Target, a YcfA family protein from Micavibrio aeruginosavorus: MPTLKHNDMVDILTHDGWKCVGQTGSHEQFKHDAKPNVVTVTNHGPKDIPCGTVRSILKTAGLDNVLKQLQHGASIKQLSKQMAKEMRAHLA

Starting design, a 76-residue minibinder: MPLGSFLSPANRAFALRAGRRIMALPTKAARRRLARRAARELRRRLERSREAGEPERQVGRQARLVRKLMLLEIDQ

The site spans two helical stretches of the target, N7 to H15 and S80 to L91, and neighbouring strands bearing K19, C20, Q23 and E28. The binder lays its third helix across this surface, with basic side chains facing target D11 and E28 and leucines against the helices. Its N-terminal loop and first helix reach toward target H90 and L91. Every structure and binding outcome here comes from computation rather than experiment. Each mutant is made from, and compared with, the parent sequence, meaning the best design so far.

With L7Y, E54D, Q58K and R61Y, the binder is predicted to bind far less tightly. In the parent, R61 lies against target V10 and forms a salt bridge with target E28, which tyrosine cannot do. Q58 hydrogen-bonds to the backbone of target C20, and a lysine there would bring positive charge beside target K19. Binder L7 and E54 only graze the target. The mutant has no reliable modelled placement, so these explanations remain inferences.

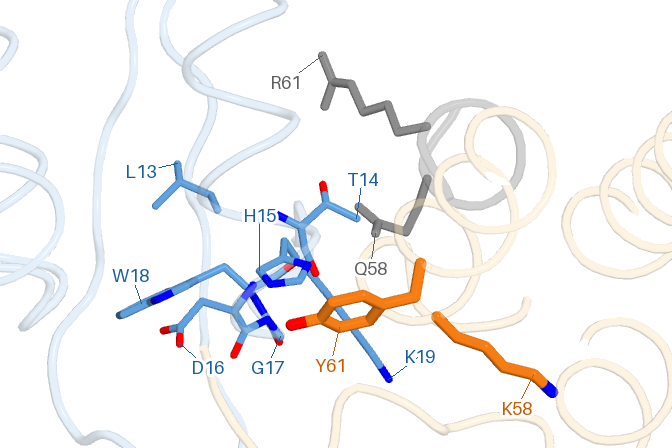
R61Y and Q58K overlaid on the parent's pose near target T14, W18 and K19, with old side chains gray, new ones orange and target residues blue. Dashes in these pictures mark polar contacts in a single prediction; the description keeps to bonds found in a majority of the models.

The binder is altered by Q58Y and L72Y. Its predicted grip on the target is thereby greatly loosened, and its position becomes uncertain. Both edits put a large ring into an occupied space on helix 3, beside target K19 and C20 for position 58 and target S80 and K81 for position 72. Crowding at either is plausible.

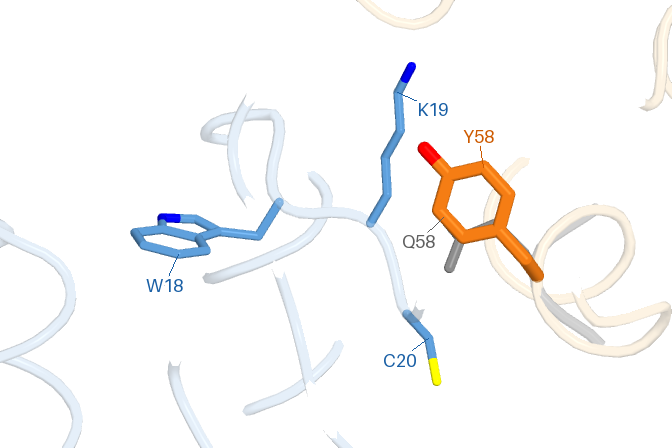
Q58Y beside target W18, K19 and C20.

R61K with E73G probably brings a large loss in predicted affinity. No dependable complex emerges. Lysine keeps the charge of R61 but lacks the reach and forked hydrogen-bonding group that arginine offers target E28. Glycine removes the side chain that meets target R88 and may also destabilize helix 3.

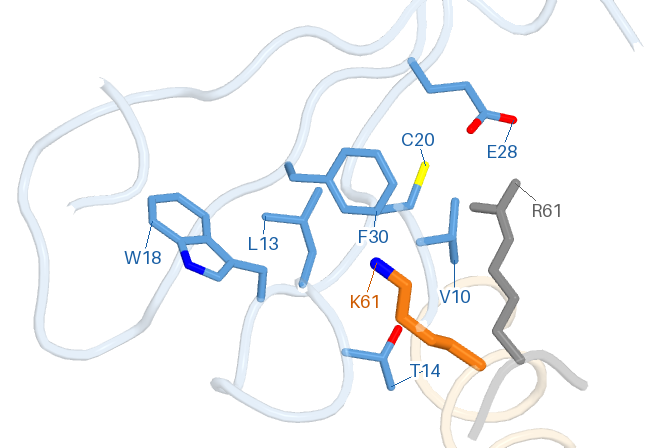
R61K overlaid on the parent's pose near target V10, E28 and F30.

If R57K with L69Y is tested, it is expected to come out about level with the parent sequence. K57 preserves arginine's hydrogen bond to target Q23 and salt bridge to target E28. Y69 keeps leucine's contacts with target M83, A84 and M87, and also touches and hydrogen-bonds to target H15. Meanwhile binder L3 loses its backbone bond to target H90, and binder A15 and L72 slip from target L91 and K81, respectively. Gains and losses may cancel, and neither edit is kept.

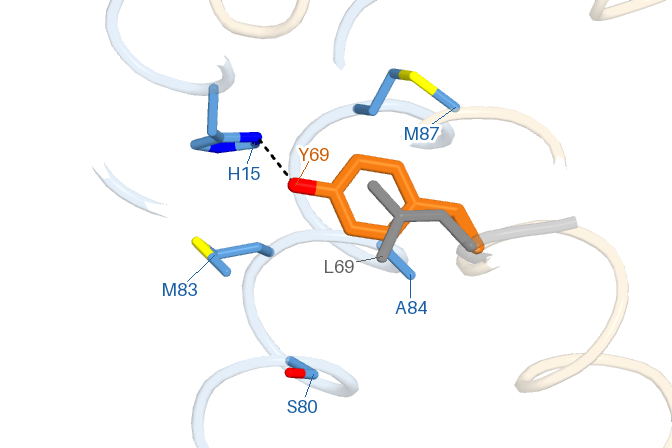
L69Y among target H15, M83, A84 and M87.

For the mutant with L3Q, S5L, F6D and E73Q, predicted affinity falls steeply. Binder L3 rests against target H15 and M87, a setting likely less suited to a polar amide. Binder S5 and F6 make only glancing contacts, while E73Q gives up the charge pairing with target R88. The model cannot settle on a binding position, and the effects cannot be separated.

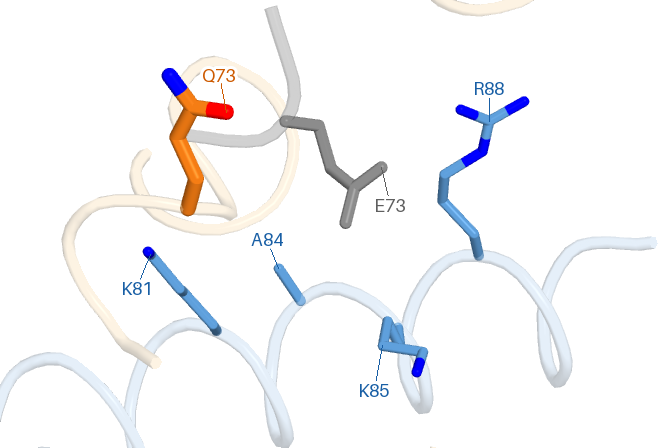
E73Q overlaid on the parent's pose near target A84, K85 and R88.

With G4L, A13R, M70W and E73I, the modelled complex seems far more tightly bound. I73 trades the salt bridge to target R88 for nonpolar contact with target A84, M87 and R88. L4 also reaches target M87, whereas glycine only brushed target H90. R13 stays off the interface, and W70, like methionine, merely skims target M87.

Around these edits, binder F6 gains contact with target H15, R20 with target L91, and L72 with target A84. Binder L3 gives up target H15 and its backbone bond to H90, and binder A15 leaves target L91. Better burial of the hydrophobic patch around target M87 is a reasonable explanation, though no edit is isolated. All four pass into the new parent sequence.

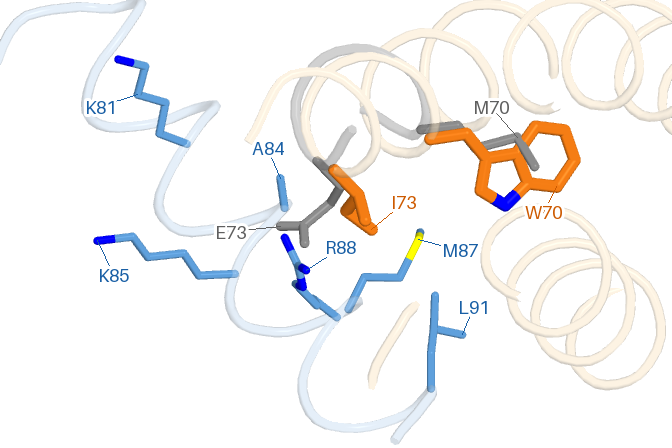
E73I and M70W near target A84, M87, R88 and L91.

With L3D, R57N, Q58R and L65G, the binder is predicted to hold the target far less tightly. Aspartate at position 3 would sit near the like-charged target E86, and arginine at 58 near the like-charged target K19. N57 cannot form a salt bridge with target E28, and G65 strips away the leucine covering target D11, T14 and H15. Any of these could explain why no credible arrangement is found.

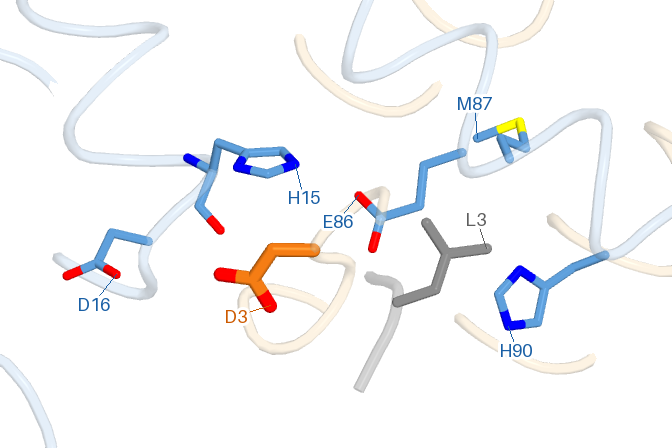
L3D overlaid on the parent's pose near target E86, M87 and H90.

The binder is altered by L3N, R20L, R57I and Q58L. Its computed grip is thereby much weakened, leaving its placement unresolved. Asparagine offers less nonpolar surface to target M87. The other edits remove side chains that hydrogen-bond to the target: R20 to the H90 backbone, R57 to Q23, and Q58 to the C20 backbone. Aliphatic replacements cannot supply those bonds, although which loss matters is unclear.

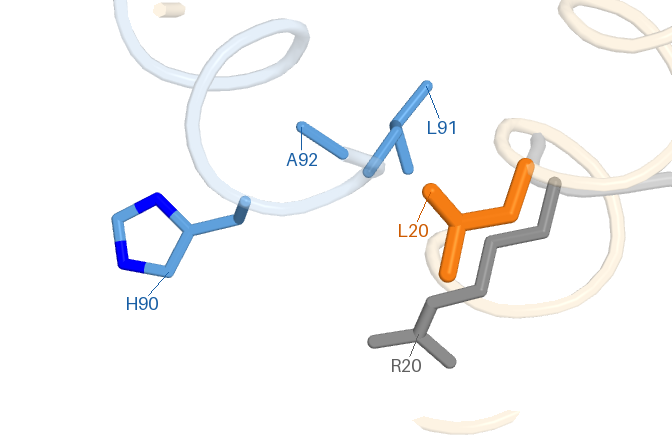
R20L overlaid on the parent's pose near target H90, L91 and A92.

The likely reading of L3Q, R20L, L69V and L72Q is a large loss in predicted affinity. All four act along the target's C-terminal helix. Glutamines replace the leucines against target M87 and A84, valine shortens the side chain reaching target M83, and binder R20 loses its polar tip. Poorer coverage of this helix may be why the model finds no convincing fit.

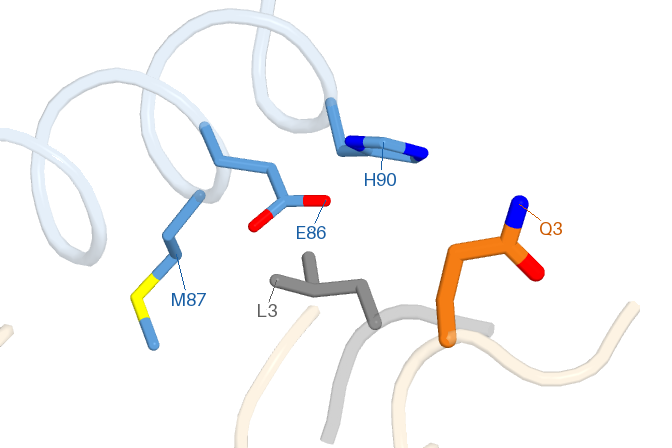
L3Q overlaid on the parent's pose near target E86, M87 and H90.

If R57F with Q58E is tested, it is expected to come out ahead of the parent sequence. F57 gives up the hydrogen bond to target Q23 and the salt bridge to target E28, laying its ring against both residues and target C20. E58 retains the bond to the C20 backbone and the contact with target K19, and now lies against C20 as well. Binder R61 gains a hydrogen bond to target H6.

The exposed strands seem to suit a flat ring. An acid near target K19 may also help, although no salt bridge appears there. The pair shares the credit, and both edits join the parent sequence.

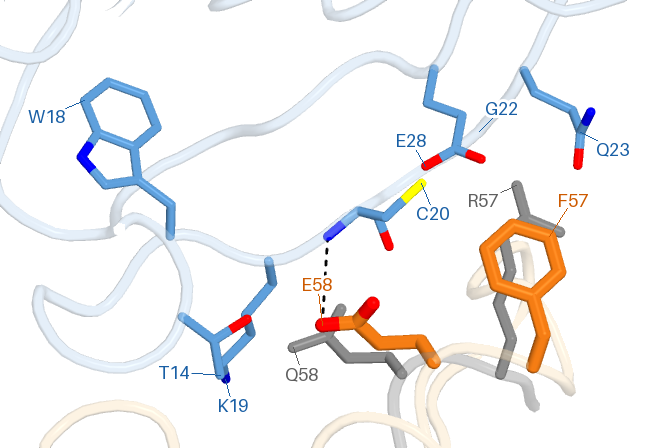
R57F and Q58E beside target K19, C20, Q23 and E28.

For the R67L and Q76D mutant, predicted affinity falls. Position 67 has no lasting contact with the target as either residue. D76 forms a salt bridge with target R88, where glutamine only brushed the helix. The contacts do not explain the decline, but they show that an added ion pair does not guarantee improvement.

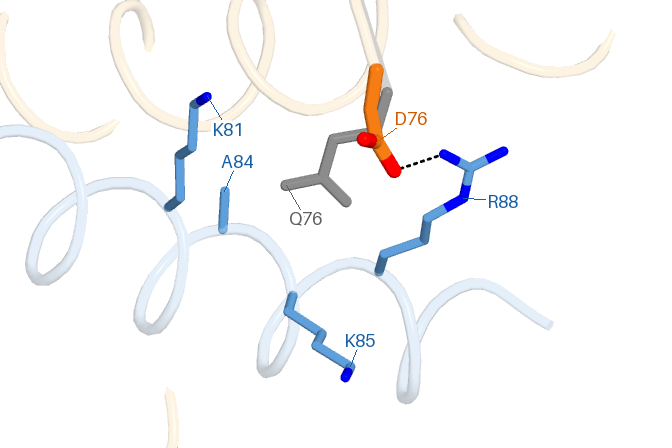
Q76D near target K81, A84, K85 and R88.

With Q62H and K68E, the modelled complex seems more loosely bound. Position 62 stays marginal, near target T14. K68 forms a salt bridge with target D11 and a hydrogen bond to target S80, whereas E68 loses both and sets one acid close to another. That repulsion is the likelier cause. Elsewhere, binder L16 gains contact with target H90 and L91 and R61 bonds to target N7, while binder L3 leaves target E86 and P55 leaves target C20 and V21.

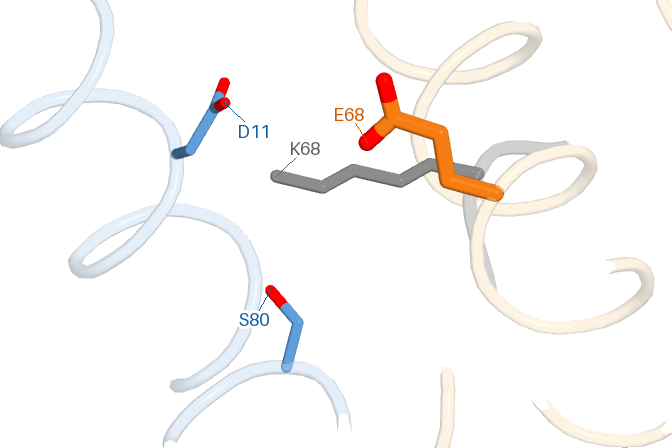
K68E beside target D11 and S80.

With L25A and E54V, the binder is predicted to bind about as tightly as before. Both positions lie in binder loops. Residue 25 is off the interface, and residue 54 only grazes target C20 as either glutamate or valine. Little changes at the site, and the parent sequence stands.

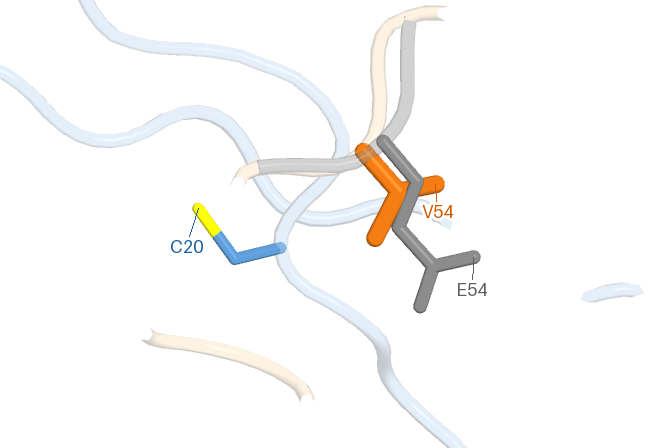
E54V near target C20.

The binder is altered by L25Q and E47A. Its predicted grip is thereby left much as it was. Neither the loop position nor position 47 in helix 2 engages the target, before or after. Binder R20 regains a hydrogen bond to the backbone of target H90 without evident benefit, and the edits are not retained.

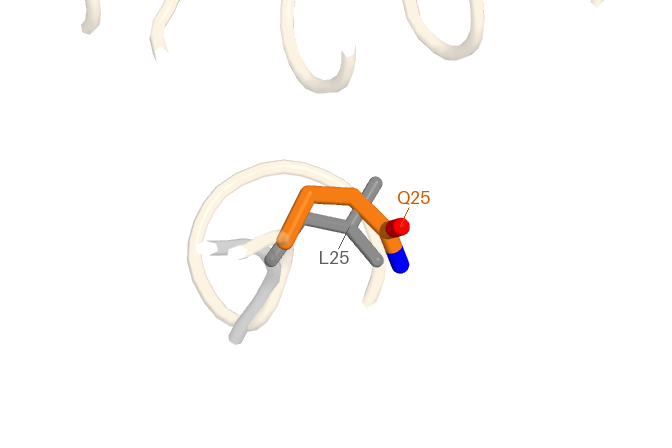
L25Q, with no target residue close enough to be drawn.

F6M, R20H, R61L and L65I together probably mean a large loss in computed affinity. In this parent, F6 lies against target T14 and K19, and R20 against target L91. L61 cannot reproduce arginine's bonds to target H6 and E28, and the branching of I65 may fit poorly over target T14 and H15. The complex is too uncertain to show which matters most.

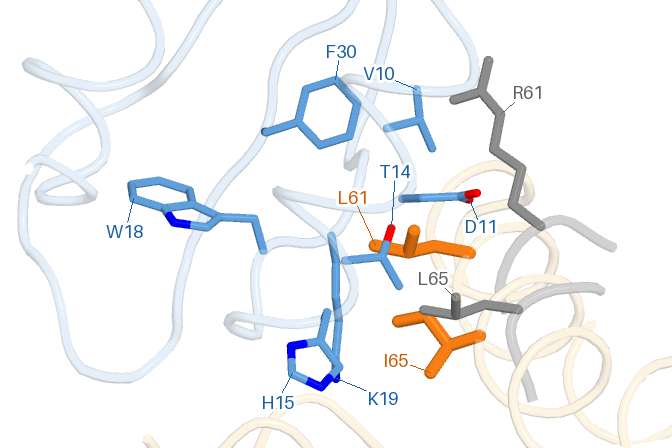
R61L and L65I overlaid on the parent's pose near target V10, D11, T14 and H15.

If F6M, R64Y, L69M and L72Y are tested together, the mutant is expected to come out far behind the parent sequence. Y64 forfeits a salt bridge to target D11, M6 lacks the loop's ring, and Y72 may crowd target S80 and A84. M69 seems milder, since even tyrosine has fitted there. With no trustworthy bound structure, these are only candidates.

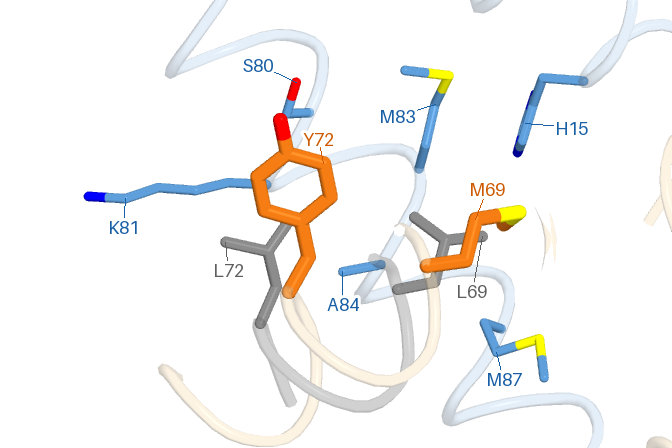
L69M and L72Y near target S80, M83, A84 and M87.

For the mutant with L3M, F6D, L16I and M23Y, predicted affinity drops sharply, and the binder has no well-defined position. Binder L16 and M23 sit at the fringe near target L91, and methionine keeps position 3 hydrophobic. The strongest suspect is F6D, which replaces the ring over target T14 and K19 with a small charged group.

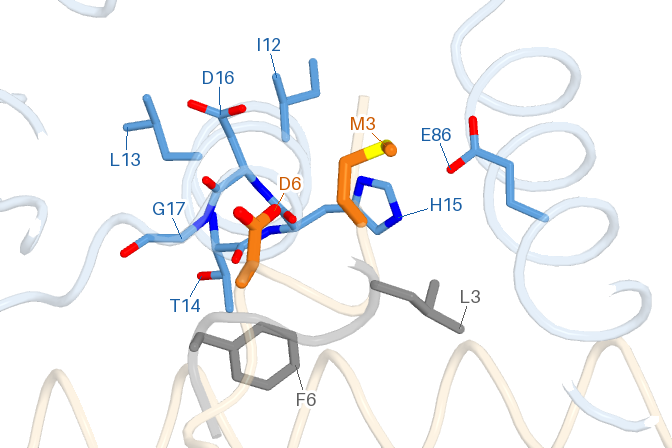
L3M and F6D overlaid on the parent's pose near target T14, H15, D16 and E86.

With L69E and L72V, the complex is predicted to be far more loosely bound, with no reliable geometry. Glutamate would place a charge against the nonpolar target residues M83, A84 and M87, where shedding water is costly. Valine has less reach toward target S80 and A84 and is less comfortable in a helix than leucine. Both may contribute.

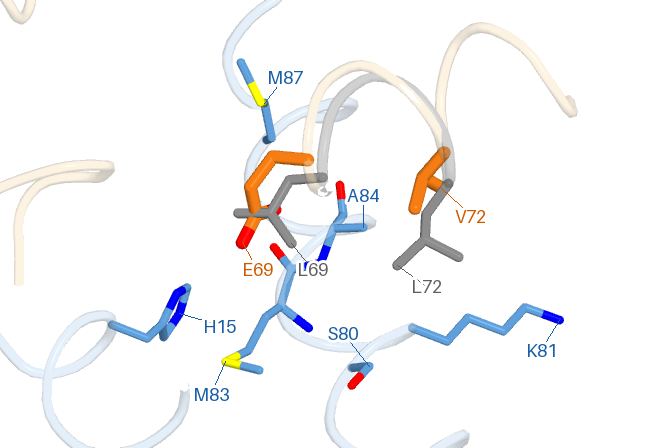
L69E and L72V near target S80, M83, A84 and M87.

With F6N and R12T, the binder is predicted to bind far less tightly. N6 touches target G17 and K19 and hydrogen-bonds to the G17 backbone, but loses the contact with target T14 and the backbone bond to K19. T12 gives up only a faint contact with target H90. Binder L16 gains contact with that histidine, while L3 leaves target E86. The new polar bond apparently cannot make up for the lost ring.

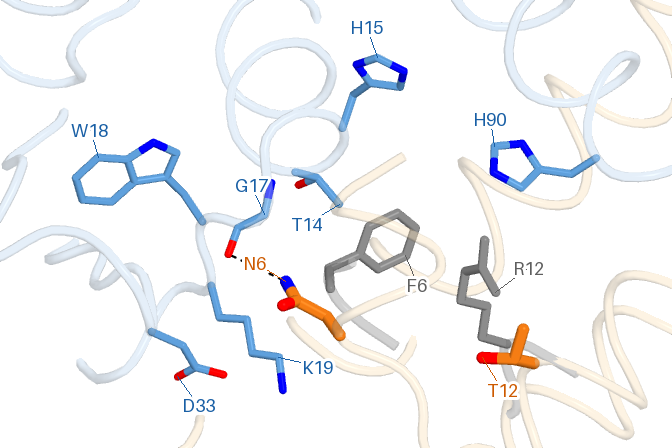
F6N and R12T with target T14, G17, K19 and H90.

The best design overall carries G4L, A13R, R57F, Q58E, M70W and E73I. Its interface is modelled with confidence, and it is predicted to bind far better than the starting design.

Final design: MPLLSFLSPANRRFALRAGRRIMALPTKAARRRLARRAARELRRRLERSREAGEPEFEVGRQARLVRKLWLLIIDQ

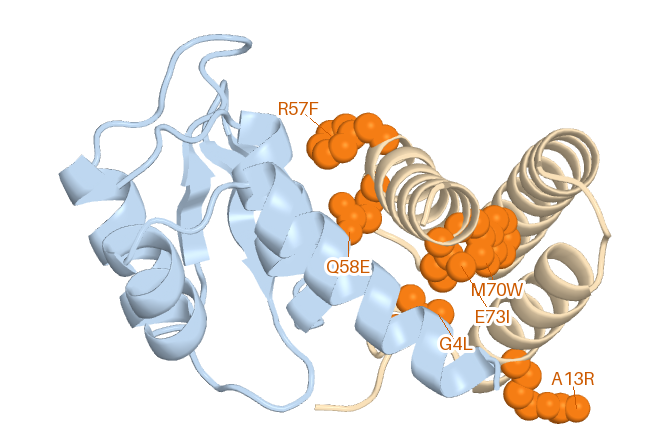
The final complex, with the target pale blue, the binder pale orange and side chains that differ from the start as orange spheres.

The predictions favor a binder that covers the target's C-terminal helix with nonpolar side chains. Binder L3, L4, L69 and I73 surround target M87, and L72 covers target S80 and A84. Position 69 also accommodates tyrosine. On the other target helix, they favor leucine at binder position 65 over T14 and H15, with positive charges from binder R64 and K68 at target D11 and from R61 at target E28. Along the strands, they favor F57 paired with E58, which bonds to the backbone of target C20. The ring of binder F6 covers target T14 and K19, and binder R20 reaches target L91.

The predictions disfavor an acid facing target D11 or M87, a positive charge beside target K19, polar residues at binder position 3, and replacement of binder F6, R61, L65 or L72. These preferences are inferred from grouped edits. Binder positions 25, 47 and 54 appear to tolerate change. Salt bridges need individual judgment, since both improved mutants give one up for broader nonpolar contact.